# A nanobody against a bacterial UPF0033 domain

The nanobody covers a patch of strands and adjoining loops on a bacterial UPF0033 domain-containing protein. The surface is rich in acidic side chains, interspersed with arginines and leucines.

Target sequence: MAETVDARGLSCPQPVINAHKKMKETGSGTFEVLVDTATSRDNVTRMATREGWNAEVREEGEDILLVLKK

Starting nanobody: QVQLQESGGGLVQAGDSLRLSCAASGRTDIIKSVGWFRQAPGKEREFVAGILLRYGITHYADFVKGRFTISRDNVKNTVYLQMNSLKPEDTAVYYCAAAKKYLKNWLESEFDYWGQGTQVTVSS

Computed backbone of the complex, before any changes:
């Protein structure tokens, strides 16, 4: 089961910082990031793409799940 | 639509451990978050621990300090609270509660379903 970083309720730039930290810890593979704003979704996705990770976006009720894979 | 039943409470000595179970039945597919609350006589009910079922993400009240662990078995629709190093101040009725959302805060008002509670008594 992939690990999930809960980045909901955090103000910029904390969602990106937390996701990037997990990327460095993980190196490669799959993990998820849970966000609650379109701004966080877009910023985390943009950072992930720059780091060579694929980012899939899924709806999770009021939240947004980002599935990051490298 | 969802029923919650706590079990595993009892009378124990300070320093002992107990494992509480919260079994969910009915429309369990709609439950996203489960939490444990406790209420000592004459006090307000307070949050103990919570878990986001799909993700396994956990949250703990500050007073837990690593003594309690929440976990889940999604196949059995059961959530557990492992309570170690119990103290007399942990004496309370423990309630399981469930929400239809992945909670961001663990306030009583966020929960849709409640169990009837199980008594935990810790003697010195």
């Amino acid at each position: 089961m992939a690990e999930t970083v809960d980045a909901r309720g955090l103000s910029c730039p904390q969602p990106v910082i937390n996701a990037h930290k997990k990327m460095k810890e993980t190196g490669s593979g799959t993990f998820e990031v849970l966000v609650d704003t379109a701004t966080s979704r877009d910023n985390v996705t943009r950072m992930a793409t720059r780091e060579g990770w694929n980012a899939e976006v899924r709806e999770e009720g009021e939240d947004i799940l980002l599935v990051l894979k490298k | 639509q969802v029923q919650l039943q706590e079990s595993g409470g009892g009378l124990v000595q300070a320093g002992d451990s107990l494992r509480l179970s919260c079994a969910a039945s009915g429309r369990t597919d709609i439950i996203k978050s489960v939490g444990w609350f406790r209420q000592a006589p004459g006090k307000e009910r307070e949050f103990v621990a919570g878990i986001l079922l799909r993700y396994g993400i956990t949250h703990y009240a500050d007073f837990v300090k690593g003594r309690f662990t929440i976990s889940r078995d999604n196949v059995k629709n059961t959530v557990y609270l492992q309570m170690n190093s119990l103290k007399p101040e942990d004496t309370a009725v423990y309630y399981c509660a469930a929400a239809k959302k992945y909670l961001k805060n663990w306030l009583e008002s966020e929960f849709d379903y409640w169990g009837q509670g199980t008594q935990v008594t810790v003697s010195s």

Numbering is sequential along each chain, not by an antibody scheme. All structures and effects on binding here are computed, and none of these nanobodies has been made or assayed.

At the start, the binder's CDR2 lies on the strands, around target T4, D6, E32, L34, E60 and L65, while CDR3 meets target loop residues R8, D36 and E62. Each mutant is built from, and compared with, the template, meaning the best design so far. Substitutions are always in the binder.

## The strand face and the R8 loop

The first mutant combines Y to T at position 55 with L to Q at position 103, and is expected to reduce affinity. In the template, Y55 rests on target T4, L34 and L65 and hydrogen-bonds to E60, while L103 makes a backbone hydrogen bond to target R8. Threonine is probably too short to replace the ring, but the mutant has no reliable pose and neither substitution is isolated.

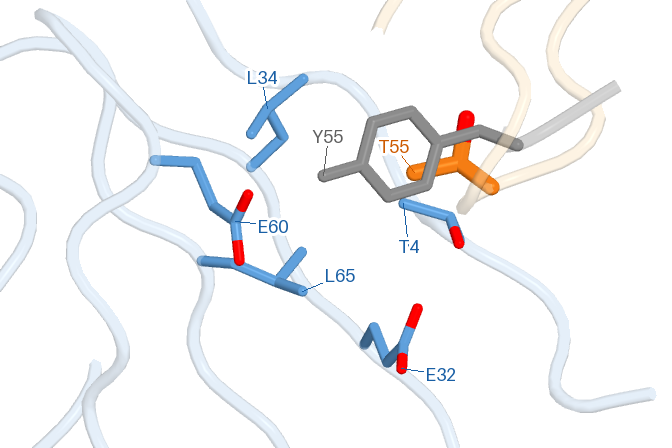
Y to T at position 55 near target T4, E32, L34, E60 and L65, with the old side chain gray, the new one orange and target residues blue. The close-ups each come from a single predicted structure, whose polar contacts are dashed; the text follows the consensus of the predictions, so the two can differ.

Changing R to Y at position 54 is expected to hurt. The arginine forms a salt bridge with target E32, despite the like charge of target R58 nearby. Neutral tyrosine cannot pair charges, which may be why the complex is no longer modelled with confidence.

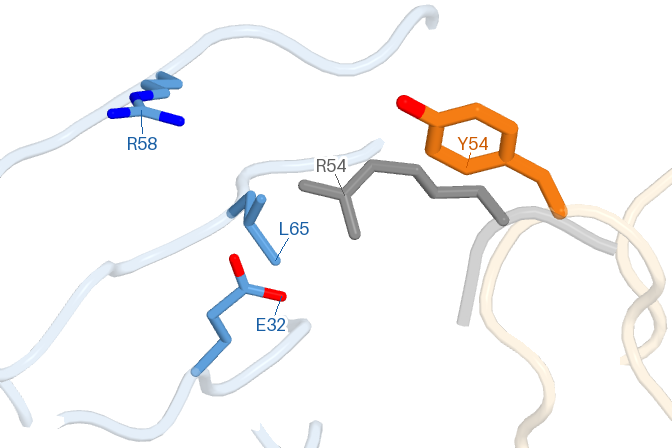
R to Y at position 54, with target E32, R58 and L65.

With L to I at position 103 and K to L at position 104, predicted affinity falls. K104 lies against target R8 and pairs with D36, whereas leucine offers that acid no partner. This explanation is tentative, since the pose is uncertain and position 103 changes too.

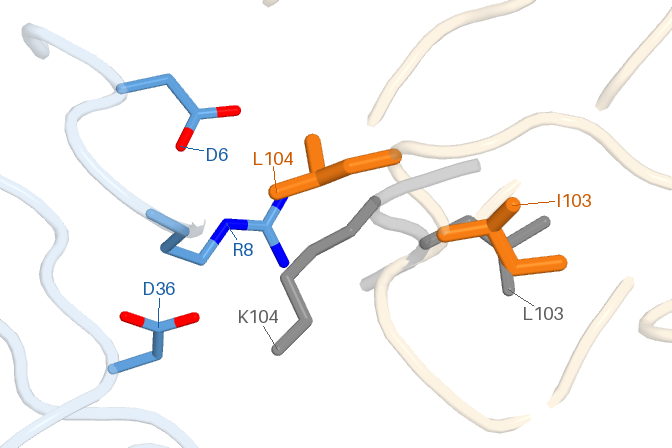
L to I at position 103 and K to L at position 104, laid onto the template's pose, with target D6, R8 and D36.

Pairing L to I at position 52 with Y to F at position 102 is expected to hurt. L52 only grazes target D6 and R8, and Y102 bonds to R8 through the backbone. These contacts do not explain why such conservative substitutions leave no dependable pose.

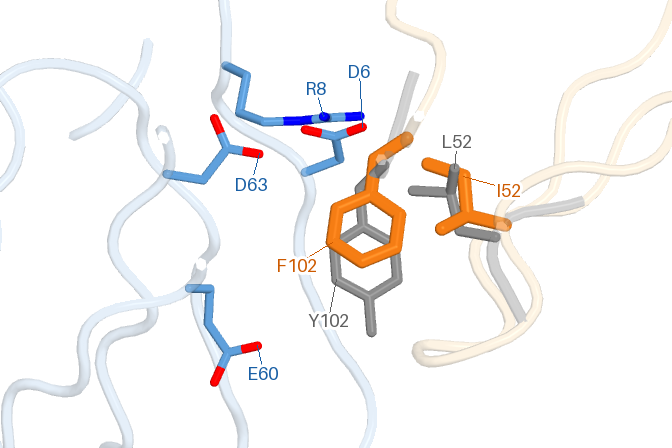
L to I at position 52 and Y to F at position 102, with target D6, R8, E60 and D63.

The combination of I to V at position 57 and Y to T at position 102 is expected to enhance affinity, and becomes the template. V57 still packs against target T4 and D6, T102 keeps the backbone bond to R8, and binder R54 gains a salt bridge with target E60. The smaller side chains may let the loops settle better, though their contributions cannot be separated.

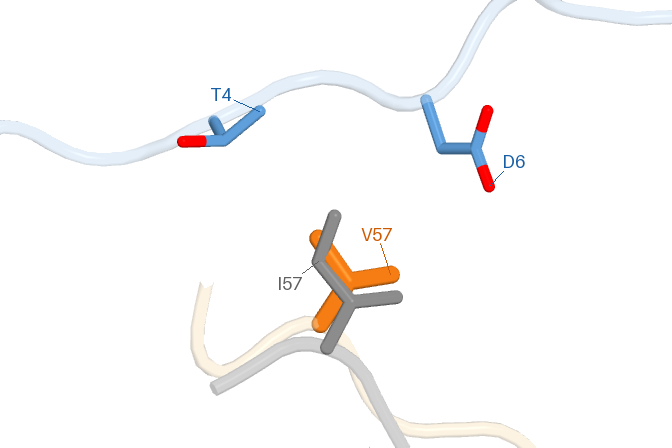
I to V at position 57, with target T4 and D6.

## Position 103 and the CDR2 loop

Predicted affinity falls with L to S at position 103. Serine keeps the backbone bond to target R8, binder H59 gains packing and a hydrogen bond with target D6, and binder T102 adds a hydrogen bond to R8. The added contacts leave the decline unexplained.

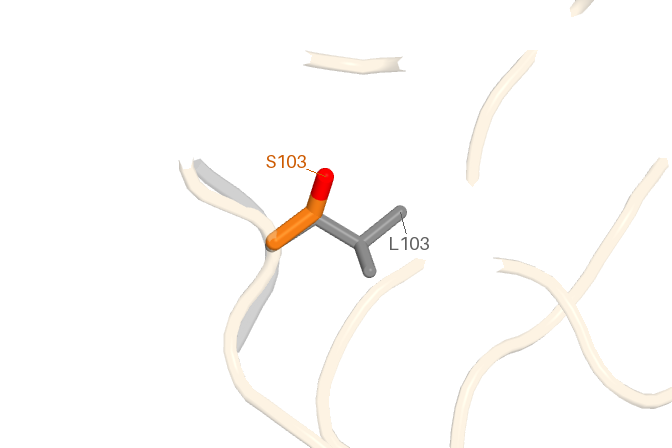
L to S at position 103, with no target residue close enough to draw.

Combining R to K at position 54 with L to S at position 103 is also expected to hurt. Lysine preserves the salt bridge to target E60, and serine the bond to R8. Hydrogen bonds appear from binder H59 to target D6 and from binder T102 to target R8 and D63. Since serine alone is unfavorable here, lysine need not be the cause.

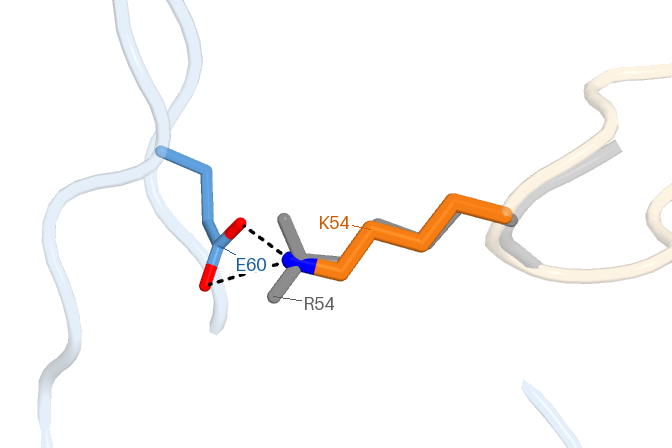
R to K at position 54, with target E60.

L to I at position 52, together with V to I at position 57, is expected to reduce affinity sharply. The template's V57 sits on target T4 and D6, with L52 at the margin of D6 and R8; the mutant cannot be placed reliably. Both mutants carrying I52 lose their pose, so branching near the backbone may distort CDR2, although I52 is never examined alone.

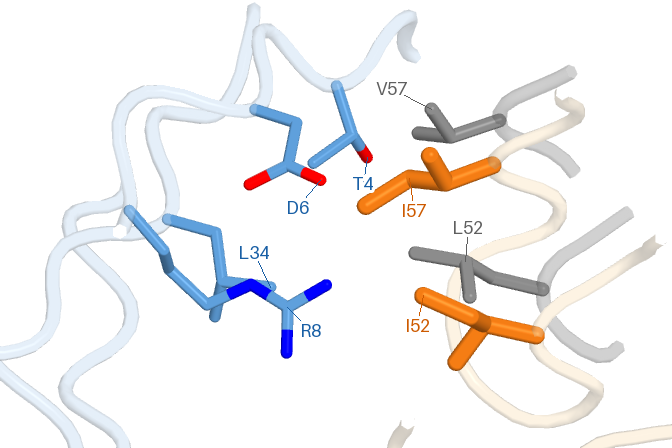
L to I at position 52 and V to I at position 57, with target T4, D6, R8 and L34.

## Around target E60

With T to L at position 102 and F to Y at position 111, predicted affinity rises, and both substitutions enter the template. L102 retains the backbone bond to target R8 and now packs against E60. That glutamate also gains packing from binder Y55 and a salt bridge from K32 in CDR1, while binder K104 loses some packing on target D36. Position 111 makes no persistent contact before or after, so leucine is the likelier contributor, though it is not isolated.

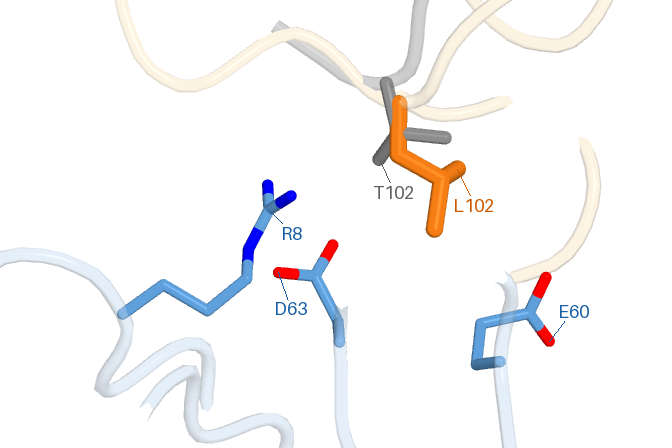
T to L at position 102, with target R8, E60 and D63.

Substituting L to V at position 102 and K to R at position 104 is expected to hurt greatly. Valine merely brushes target R8 and D63, giving up the backbone bond and the packing on E60, and binder K32 loses its bridge to E60. R104 pairs with target D36 and D63 but brings its positive charge close to R8. Either substitution could be responsible.

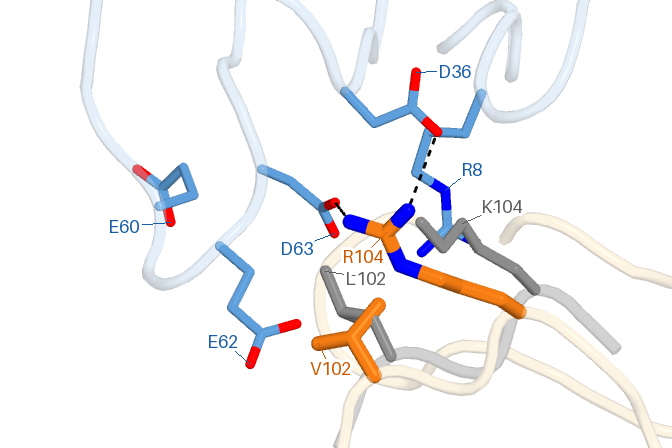
L to V at position 102 and K to R at position 104, with target R8, D36, E60, E62 and D63.

Predicted affinity falls steeply with Y to G at position 55. The tyrosine covers target T4, L34, E60 and L65 and hydrogen-bonds to E60, whereas glycine only skims A2, E3 and T4. Binder R54 and L102 pick up packing on target L65 and L34 respectively, apparently a poor replacement for the ring.

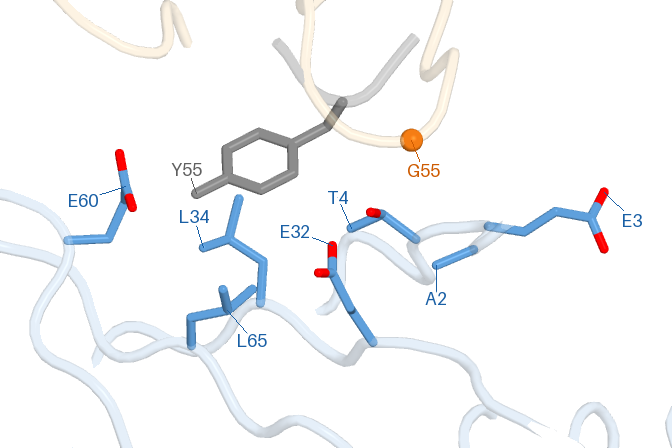
Y to G at position 55, with target A2, E3, T4, E32, L34, E60 and L65.

L to Y at position 102 restores the starting residue and is expected to reduce affinity substantially. The backbone bond to target R8 survives and binder K104 regains packing on target D36, but target E60 loses both the leucine's packing and its bridge from binder K32. The bulkier ring seems to fit poorly beside this glutamate.

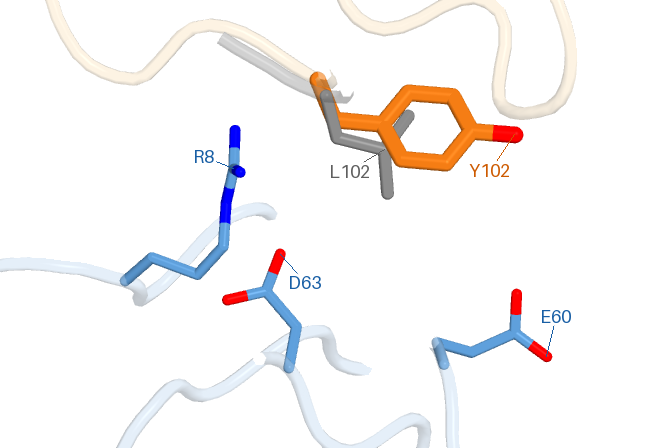
L to Y at position 102, with target R8, E60 and D63.

## CDR3 along R8 and CDR2 on the strands

On the present template, L to S at position 103 is expected to help, and it is carried forward. The backbone bond to target R8 persists, binder K101 re-forms its starting salt bridge with target E62, and binder L102 now reaches target L34. The same substitution is unfavorable in the earlier template with T102 and F111, so a small residue here may pay off only when a neighboring leucine can settle onto the target.

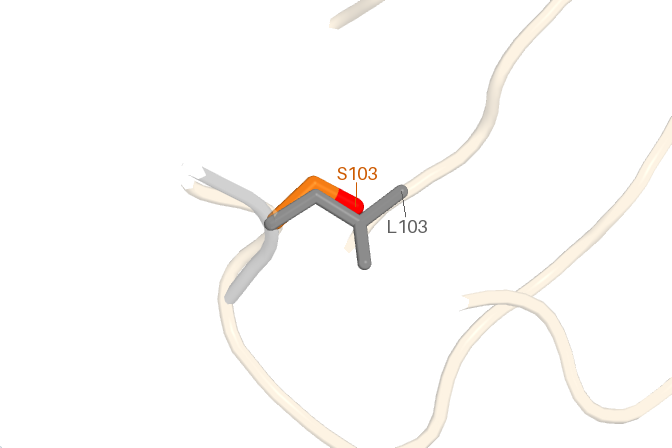
L to S at position 103, with no target residue near enough to show.

R to T at position 54 with K to R at position 104 produces a large fall in predicted affinity. Threonine forfeits the bridge to target E60 and makes no lasting contact. R104 again pairs with target D36 and D63 while approaching the like charge of R8, and binder L102 leaves target L34. Lost attraction and added repulsion may both contribute.

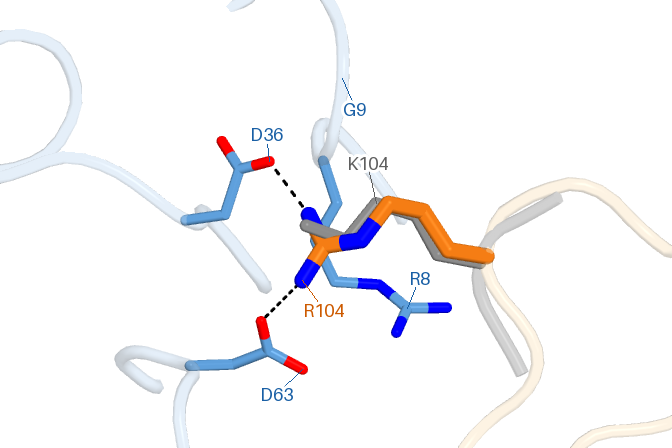
K to R at position 104, with target R8, G9, D36 and D63.

Together, K to S at position 101 and S to V at position 103 are expected to hurt. S101 loses the lysine's salt bridge to target E62. V103 keeps the backbone bond to target R8, but binder L102 no longer packs on target L34. Either loss could account for the result.

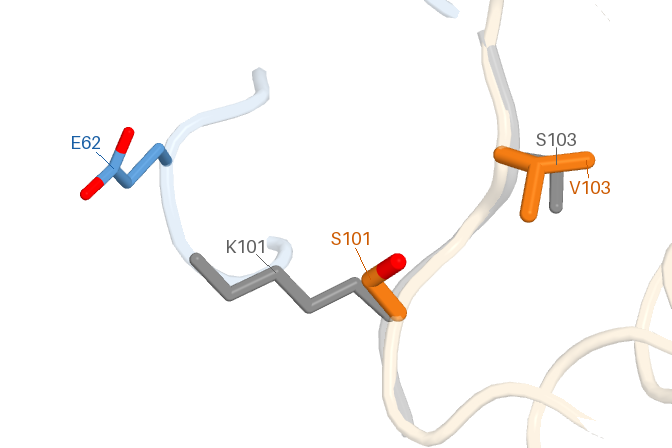
K to S at position 101 and S to V at position 103, with target E62.

With L to H at position 102 and K to E at position 104, predicted affinity drops markedly. A polar ring replaces the leucine that lies on target L34 and E60, and an acid replaces the partner of target D36. Charge repulsion is plausible, but no trustworthy pose is available to support it.

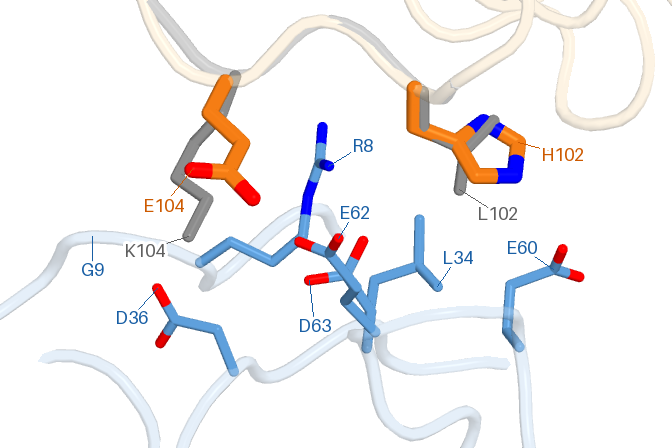
L to H at position 102 and K to E at position 104, laid onto the template's pose, with target R8, G9, L34, D36, E60, E62 and D63.

S to G at position 103 is expected to hurt considerably. Glycine keeps its own backbone bond to target R8, but binder L102 loses its bond to that residue, even as binder R54 regains a bridge to target E32. Glycine's flexibility may loosen this stretch of CDR3.

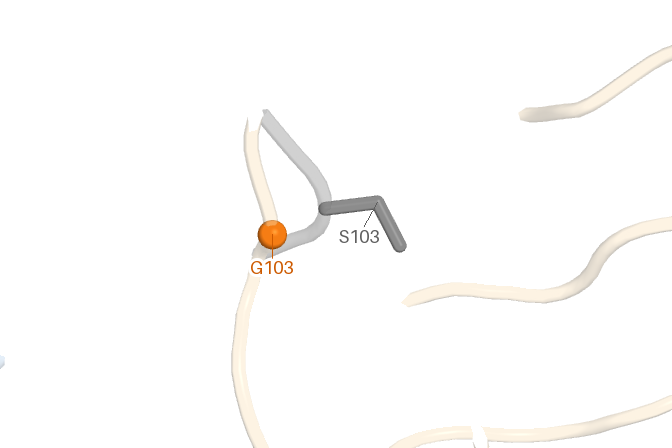
S to G at position 103, with no target residue within drawing range.

Y to W at position 55 is expected to reduce affinity greatly. Tyrosine's fit against target T4, L34, E60 and L65 gives way to an unresolved pose. Tryptophan is larger and lacks the hydroxyl suited to bonding with E60, so aromatic character alone appears insufficient.

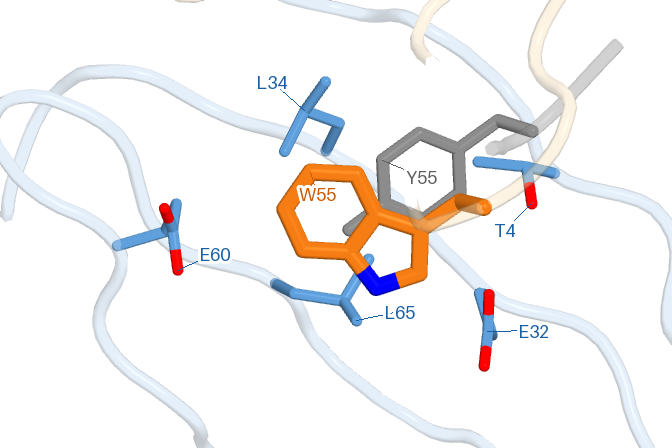
Y to W at position 55, with target T4, E32, L34, E60 and L65.

## The interface as a whole

The best design carries V57, L102, S103 and Y111. Its interface is modelled with confidence, and its predicted affinity is far above that of the starting nanobody.

Final nanobody: QVQLQESGGGLVQAGDSLRLSCAASGRTDIIKSVGWFRQAPGKEREFVAGILLRYGVTHYADFVKGRFTISRDNVKNTVYLQMNSLKPEDTAVYYCAAAKKLSKNWLESEYDYWGQGTQVTVSS

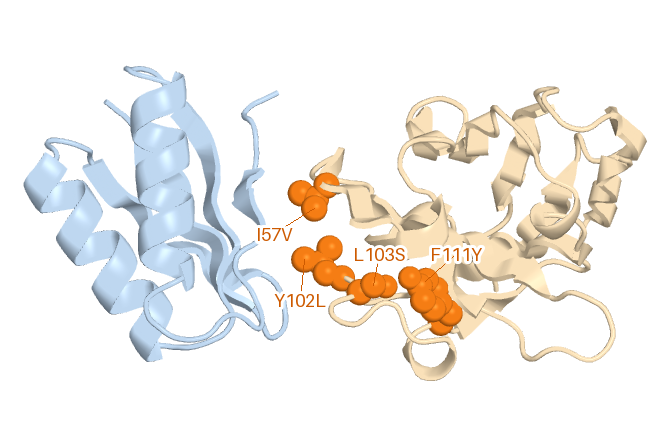
The final complex, with the target pale blue, the binder pale orange and side chains that differ from the start as orange spheres.

On the strands, the predictions favor tyrosine at binder position 55, covering target T4, L34 and L65 and hydrogen-bonding to E60, with a compact valine at 57 against target T4 and D6. Along target R8, they favor backbone hydrogen bonds from binder positions 102 and 103. Leucine suits 102, where it reaches target L34 and E60, and serine suits 103 in that setting.

The acidic surface calls for positive partners: binder K32 and R54 for target E60, binder K101 for target E62, and binder K104 for target D36. The predictions argue against glycine or tryptophan at binder position 55, tyrosine at 54 or 102, and glycine at 103. Less certainly, since these appear only in double mutants, they disfavor isoleucine at 52, losing the charge at 101 or 104, and arginine at 104 beside target R8.